Q: What is the target?

A: It is the quinol monooxygenase YgiN from Nocardiopsis, or possibly one domain of it. The site combines a helical surface with an adjoining strand. The effects discussed here come from modelled structures, and although they are likely, none has been verified by experiment.

Q: Here is the target sequence: MSSESASPYEVTARIRCTDPARATETRTALDVLVRKTRTEPGCLEFSAHEEAEAPGEFLLWEVFADEAAFREHFDHEHTRSYVARGLTEVVEHWVTRPVTATRPGQA

And here is the starting binder, a nanobody: QVQLQESGGGLVQAGGSLRLSCAASGNISDIYLMGWYRQAPGKERELVASIIMDGFANYADSVKGRFTISRDNAKNTVYLQMNSLKPEDTAVYYCAARPRLDGHIKYSDEKAYDYWGQGTQVTVSS

Predicted structure:
Amino acid sequence: MSSESASPYEVTARIRCTDPARATETRTALDVLVRKTRTEPGCLEFSAHEEAEAPGEFLLWEVFADEAAFREHFDHEHTRSYVARGLTEVVEHWVTRPVTATRPGQA
Amino acid sequence: QVQLQESGGGLVQAGGSLRLSCAASGNISDIYLMGWYRQAPGKERELVASIIMDGFANYADSVKGRFTISRDNAKNTVYLQMNSLKPEDTAVYYCAARPRLDGHIKYSDEKAYDYWGQGTQVTVSS
Repeated sequence: MSSESASPYEVTARIRCTDPARATETRTALDVLVRKTRTEPGCLEFSAHEEAEAPGEFLLWEVFADEAAFREHFDHEHTRSYVARGLTEVVEHWVTRPVTATRPGQA
Repeated sequence: QVQLQESGGGLVQAGGSLRLSCAASGNISDIYLMGWYRQAPGKERELVASIIMDGFANYADSVKGRFTISRDNAKNTVYLQMNSLKPEDTAVYYCAARPRLDGHIKYSDEKAYDYWGQGTQVTVSS
């Protein structure tokens, strides 16, 4: 397998519900966002997880074909609609890579 | 490199409004994260608001409901609309930017920002 210049762009995000009174609305909206984001041609993985002992705290696992696909994600109507509702705030992000994506002495 | 230029500061009476602008220039592509910090005399610099390229915004508790951050991606410009101003909002306001999402970003941490403006004074009189 040859080395490619393009590689998946992986992000883990921690987001937080802005108003606890809207937590159920937030979970429903996140479900819609996940489902619609998965239909984007550049989206390889997208899931949202609520922290089991911290209601209203969520972790998103995001994998896009490349950074350009990640940036285009924010141009989609489903993303803009979600952002406009103000249900969550972004606390932090990590850009990651798979542990198993090793090229041992290509040997 | 990115240069940031703030404008819109000045003197205003309590209860008034100001709109700050920060234009990014230089070797530019779409900037991922932009934000506003402020530093009052004798105090540490603190986050006021931040916004990523598509509109997700964070606010300090002290300004929620009174301040609104927005951006115009075509102009690489971020705005801070400051309403219902109070004397405690008096500070030098700094624009900050991070062009790329890479590594680890805590949006409340000023180390998340790579570039900083020189600041614009906002003074709110009673």

How do they meet?

A: With each chain numbered sequentially, the binder's CDR1 and CDR2 loops lie mainly against the target's helical residues F70, R71, F74, Y82 and V83. CDR3 runs along the target's strand from V90 to V95. Every replacement is in the binder, and each mutant is compared with the parent sequence, the best design up to that point.

Q: What does L101→N/D102→N/G103→Q do in CDR3?

A: It is predicted to bind far worse, and the model cannot place it reliably. L101 rests on the target's F70, H93 and V95, while G103 makes a backbone hydrogen bond with V95. D102 only grazes V95. Losing the nonpolar leucine or crowding the glycine's position could each be responsible.

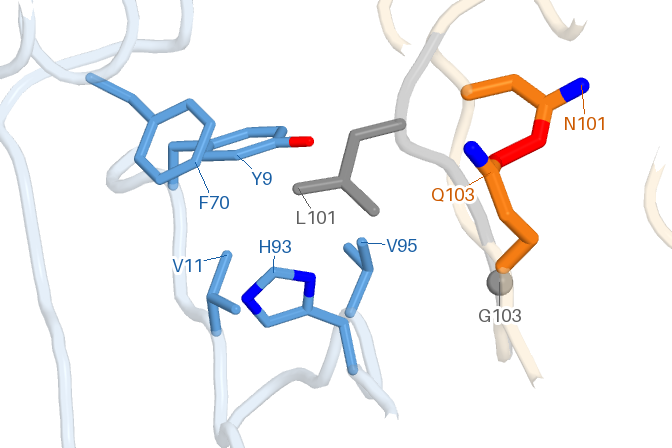
L101→N and G103→Q are overlaid on the parent's pose near Y9, F70, H93 and V95, with old side chains gray, new ones orange and target residues blue. Here and below, any dashes link polar atoms that lie close in one sampled model; the text counts only contacts that most of the models share.

Q: And G55→P/L101→Y/Y107→H?

A: This mutant ranks far worse, with no dependable binding arrangement. Proline restricts CDR2 near the target's V83, and tyrosine adds bulk at 101. Histidine shortens the reach of Y107, which lies along the target's V90 to H93 and hydrogen bonds to H93. Their effects cannot be separated.

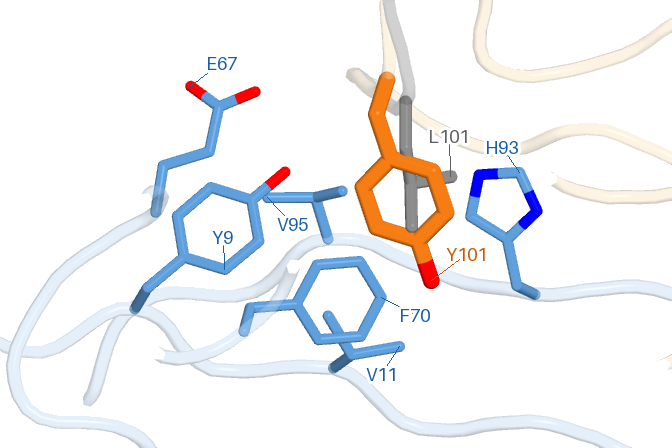
L101→Y is shown with the target's Y9, E67, F70, H93 and V95.

Q: What about L101→Y/I105→Q?

A: The pair is expected to hurt badly, and its position on the target is uncertain. The recurrence of tyrosine suggests that it fits poorly by the target's F70. However, I105 pairs its backbone with the target's H93, and glutamine, being less suited to strands, may disturb that.

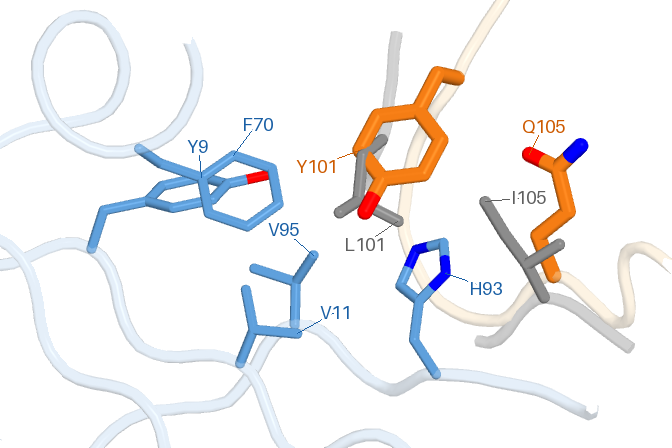
L101→Y and I105→Q appear beside the target's Y9, F70, H93 and V95.

Q: How does H104→R fare alone?

A: It ranks worse. Histidine hydrogen bonds to the target's E92 and W94. Arginine still touches both and forms a salt bridge with E92, but the bond to W94 disappears. The compact ring apparently suits this spot better than a long, charged side chain.

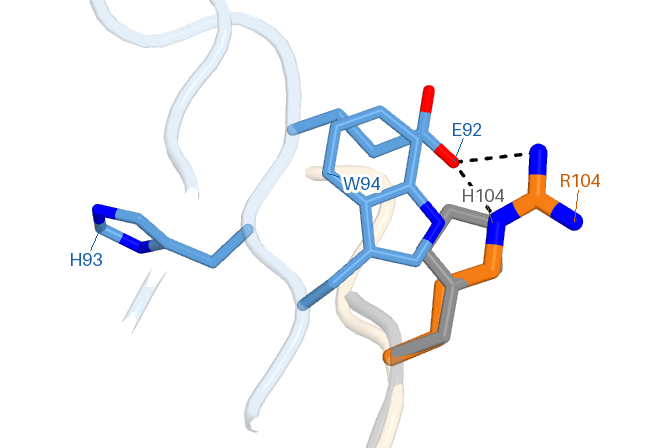
H104→R is shown with the target's E92, H93 and W94.

Q: And G103→F?

A: The mutant is predicted to bind far worse, and no convincing complex emerges. This single replacement shows that the position is sensitive. Glycine brings the backbone close to the target's V95, so a large ring may not fit, or the loop may need a shape that glycine adopts easily.

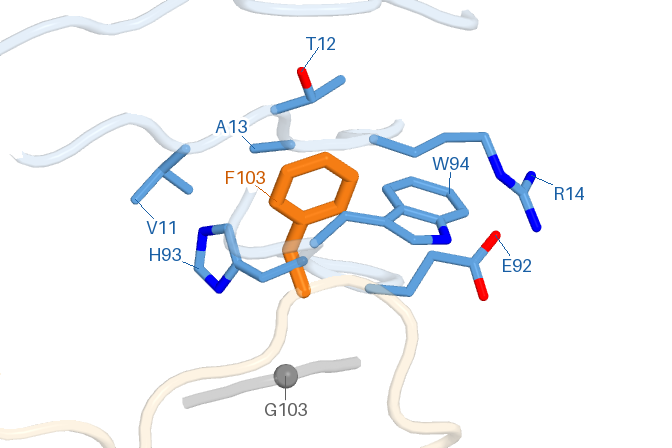
G103→F is overlaid on the parent's pose near the target's V11, E92, H93 and W94.

Q: What happens with L101→I?

A: It ranks about the same, so the starting design remains the parent sequence. Isoleucine keeps the backbone hydrogen bond to the target's Y9 and the packing on F70 and H93. It trades V95 for side-chain contact with Y9 and E67. A similarly sized nonpolar residue seems to serve equally well.

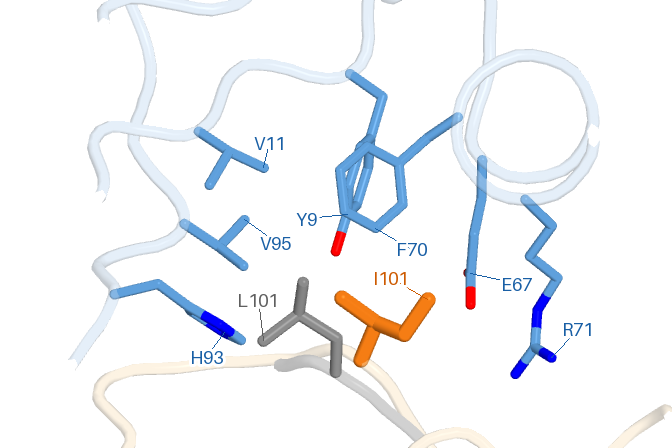
L101→I sits among the target's Y9, E67, F70, H93 and V95.

Q: What does Y32→F/L101→P do?

A: It is predicted to bind better and becomes the parent sequence. In CDR1, Y32 leans on the target's F70, whereas F32 also reaches F74 and H93. P101 nestles against Y9, E67 and F70, and the backbone hydrogen bond moves from Y9 to H93. The binder's M53 also gains contact with F74. Removing the hydroxyl may let the ring settle into this aromatic patch, and proline may steady CDR3, but neither can take sole credit.

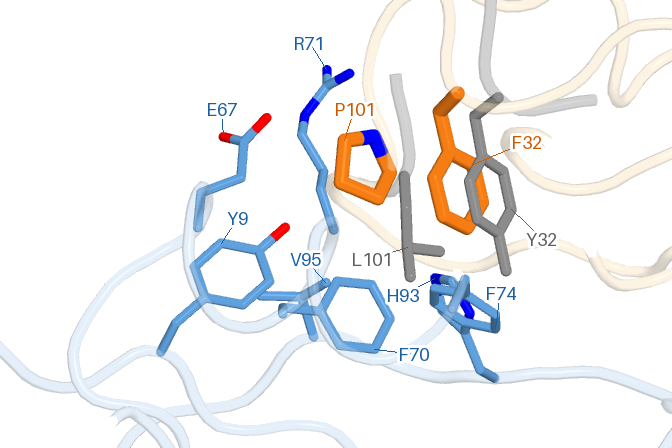
Y32→F and L101→P are shown with the target's Y9, E67, F70, F74 and H93.

Q: How about G55→S in CDR2?

A: This replacement is expected to help, and it is carried forward. Glycine only brushes the target's R80 and V83, while serine sits against F74. A small side chain probably fills some spare room and may make the loop less floppy.

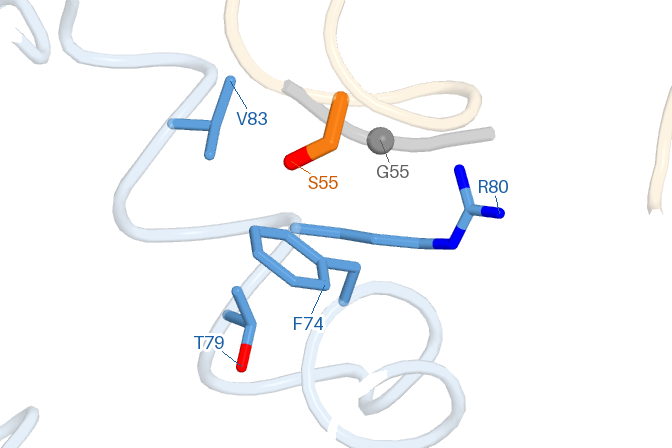
G55→S appears near the target's F74, R80 and V83.

Q: And F56→L/D102→F?

A: That combination ranks worse. F56 spans the target's F74, Y82, V83 and V90, but leucine holds only V83, and the binder's I52 loses V90. At 102, phenylalanine removes a like-charge approach to the target's E67, yet gives up a hydrogen bond to Y9 and makes little contact. S55 gains a bond to the F74 backbone, which apparently does not offset the losses.

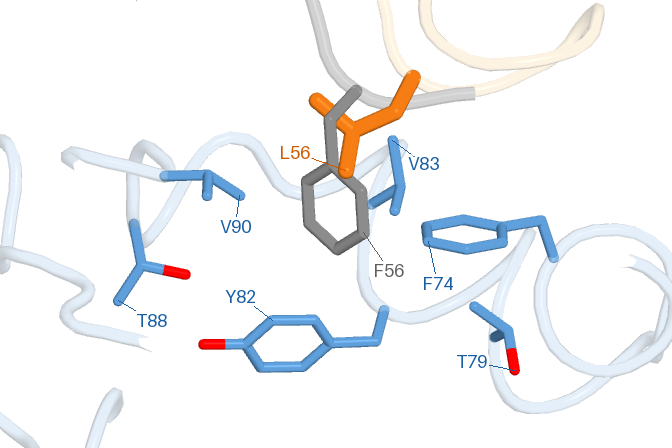
F56→L is shown with the target's F74, Y82, V83 and V90.

Q: What about F32→S/F56→R/N58→Y?

A: The mutant is predicted to bind far worse, with no settled placement. It removes both rings flanking the target's F74, substituting a small polar residue and a charged one. That is a plausible cause, although tyrosine at 58 may also crowd the target's E89 and V90.

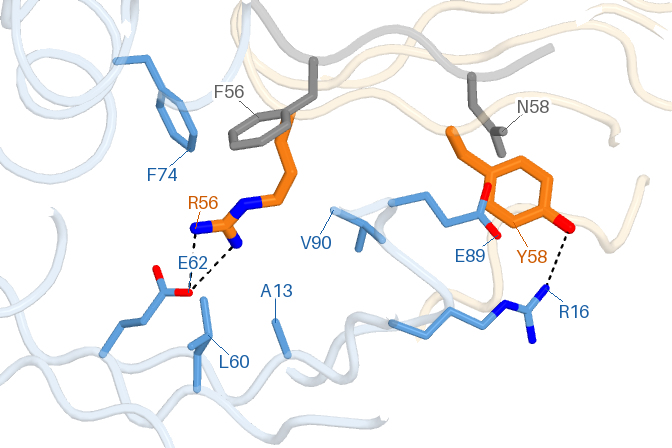
F56→R and N58→Y are drawn with the target's F74, E89 and V90.

Q: What is the effect of F56→W/R100→S/A112→S?

A: It ranks better, and all three replacements enter the parent sequence. W56 covers the target's F74, Y82, V83 and V90, as phenylalanine does, perhaps more fully. S55 shifts to hydrogen bond with the F74 backbone and lean on R80, while N58 gains contact with E89. The gain comes despite losing R100's salt bridge to the target's E67 and K106's contact with E92. Position 112 stays clear of the target. Tryptophan is a plausible contributor, but its effect is not isolated.

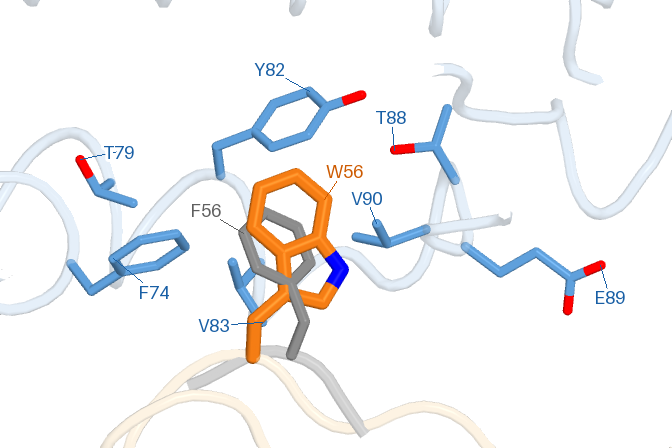
F56→W is shown among the target's F74, Y82, V83 and V90.

Q: And I52→L/Y107→S?

A: These are expected to hurt. Leucine keeps the target's V90 but loses F74. Serine gives up tyrosine's broad contact along V90 to H93, its hydrogen bond to H93 and the backbone pairing with V91. The ring may therefore help hold the backbone in place. S55 also loses its contacts, though W56 gains a bond to the target's T88 backbone.

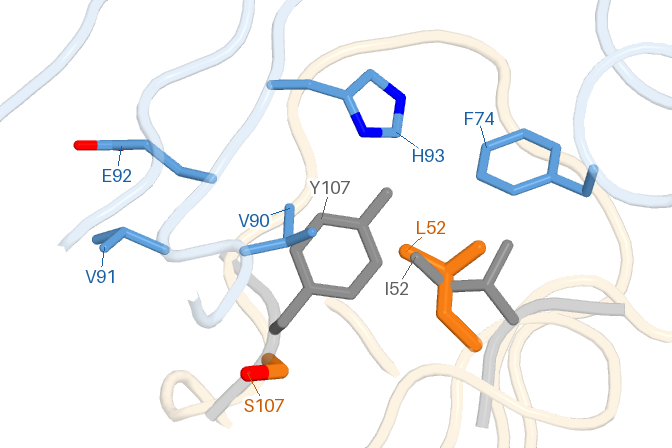
I52→L and Y107→S appear with the target's F74 and V90 to H93.

Q: How does F32→L/S55→D do?

A: It is predicted to bind worse. Leucine only skims the target's R71 and H93, abandoning the packing on F70 and F74. Aspartate forms a salt bridge with R80 but loses serine's bond to the F74 backbone. Either could matter, and the new charge pairing is not enough to compensate.

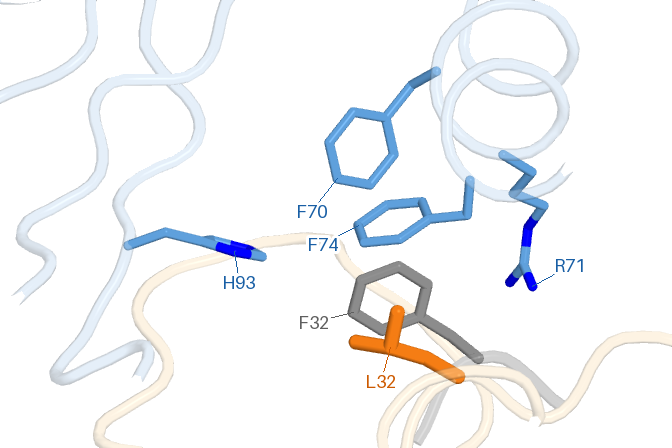
F32→L is shown with the target's F70, R71, F74 and H93.

Q: What about D30→N/I105→V?

A: The ranking is essentially unchanged, and the parent sequence stays. N30 retains the backbone hydrogen bond to the target's R71. V105 keeps both the backbone pairing and the packing with H93. Conservative replacements probably pass here because these hydrogen bonds use the binder's main chain.

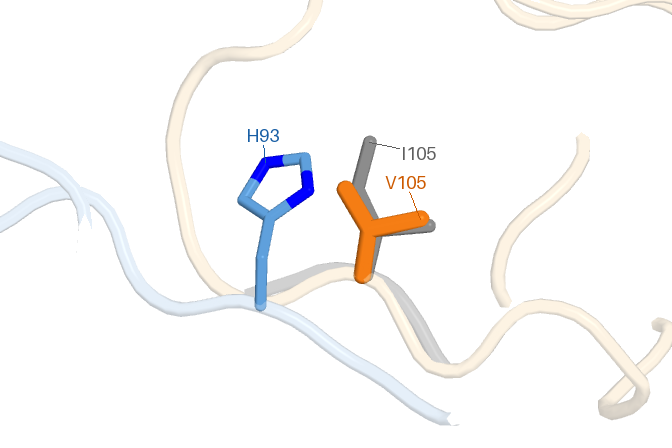
I105→V is drawn beside the target's H93.

Q: And S55→G/W56→F/P101→L, which restores the starting residues there?

A: The mutant ranks far worse. G55 loses touch with the target, and F56 keeps F74 and V83 but loses Y82 and V90. L101 still bonds to H93 but leaves F70. The effects spread to CDR1, where F32 loses F70 and F74, and D30 loses its bond to R71. This suggests that the loops support one another's placement.

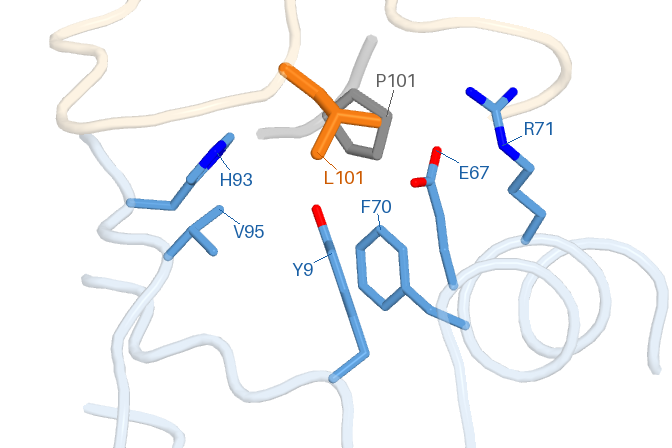
P101→L is shown near the target's Y9, E67, F70 and H93.

Q: What does F32→L/M53→D/Y107→F do?

A: It is expected to hurt greatly, and the model finds no trustworthy fit. Besides removing the ring at 32, it puts a charge where M53 lies against the target's R71 and F74. It also removes the Y107 hydroxyl, the likely partner of the target's H93. Any of these could contribute.

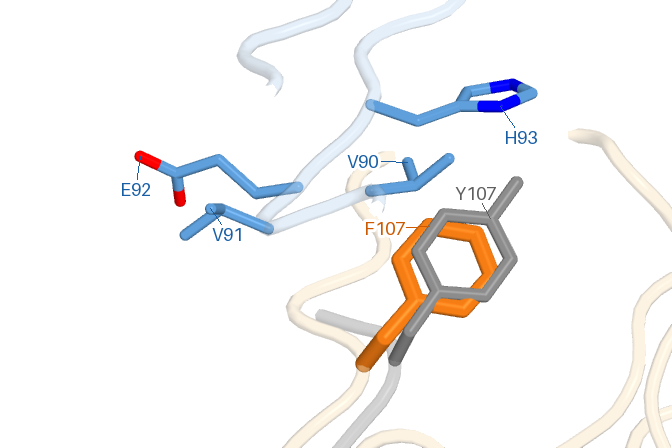
Y107→F appears with the target's V90, V91, E92 and H93.

Q: And F32→L/A57→S?

A: This ranks worse. Leucine again makes only glancing contact, here with the target's F70, R71 and H93. Position 57 just brushes V83 before and after, so the lost ring is the likelier explanation, though it is not tested alone.

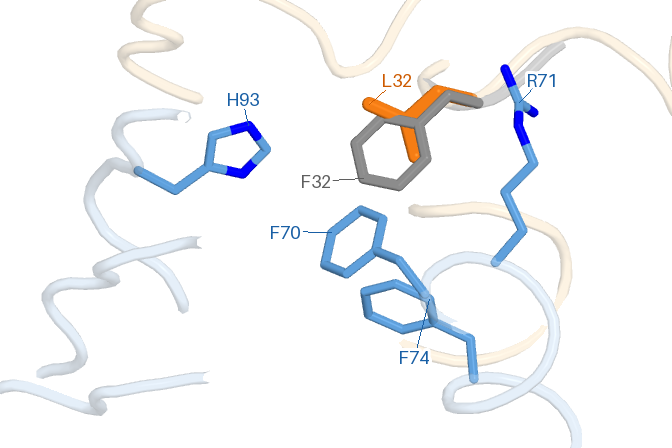
F32→L is drawn among the target's F70, R71, F74 and H93.

Q: Which design is best overall?

A: The one carrying Y32→F/G55→S/F56→W/R100→S/L101→P/A112→S. It is predicted to bind far better than the start, and its interface is modelled with confidence.

Its sequence is: QVQLQESGGGLVQAGGSLRLSCAASGNISDIFLMGWYRQAPGKERELVASIIMDSWANYADSVKGRFTISRDNAKNTVYLQMNSLKPEDTAVYYCAARPSPDGHIKYSDEKSYDYWGQGTQVTVSS

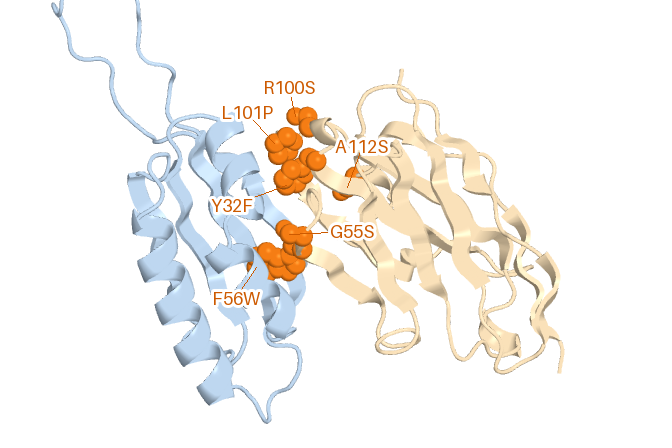
The whole final complex shows the target in pale blue and the binder in pale orange, with side chains that differ from the start as orange spheres.

Q: What does this target want from a binder?

A: On the helical side, the predictions favor aromatic and nonpolar cover around the target's F70, F74, Y82, V83 and V90. The binder supplies it with phenylalanine at 32 and tryptophan at 56, supported by I52 and M53. They also favor a small serine at 55 and a compact nonpolar residue at 101, proline in the best design.

Along the target's strand, they favor preserving the backbone pairing of G103 with V95, I105 with H93 and Y107 with V91. That points to glycine at 103, isoleucine or valine at 105 and tyrosine at 107, with histidine at 104 to bond with the target's E92 and W94.

The clearest things to avoid are a bulky ring at 103 and arginine at 104. Mutants with several replacements also argue against losing the rings at 32, 56 or 107, or placing tyrosine at 101. An added salt bridge is a poor reason to give up close packing or an existing hydrogen bond at this site.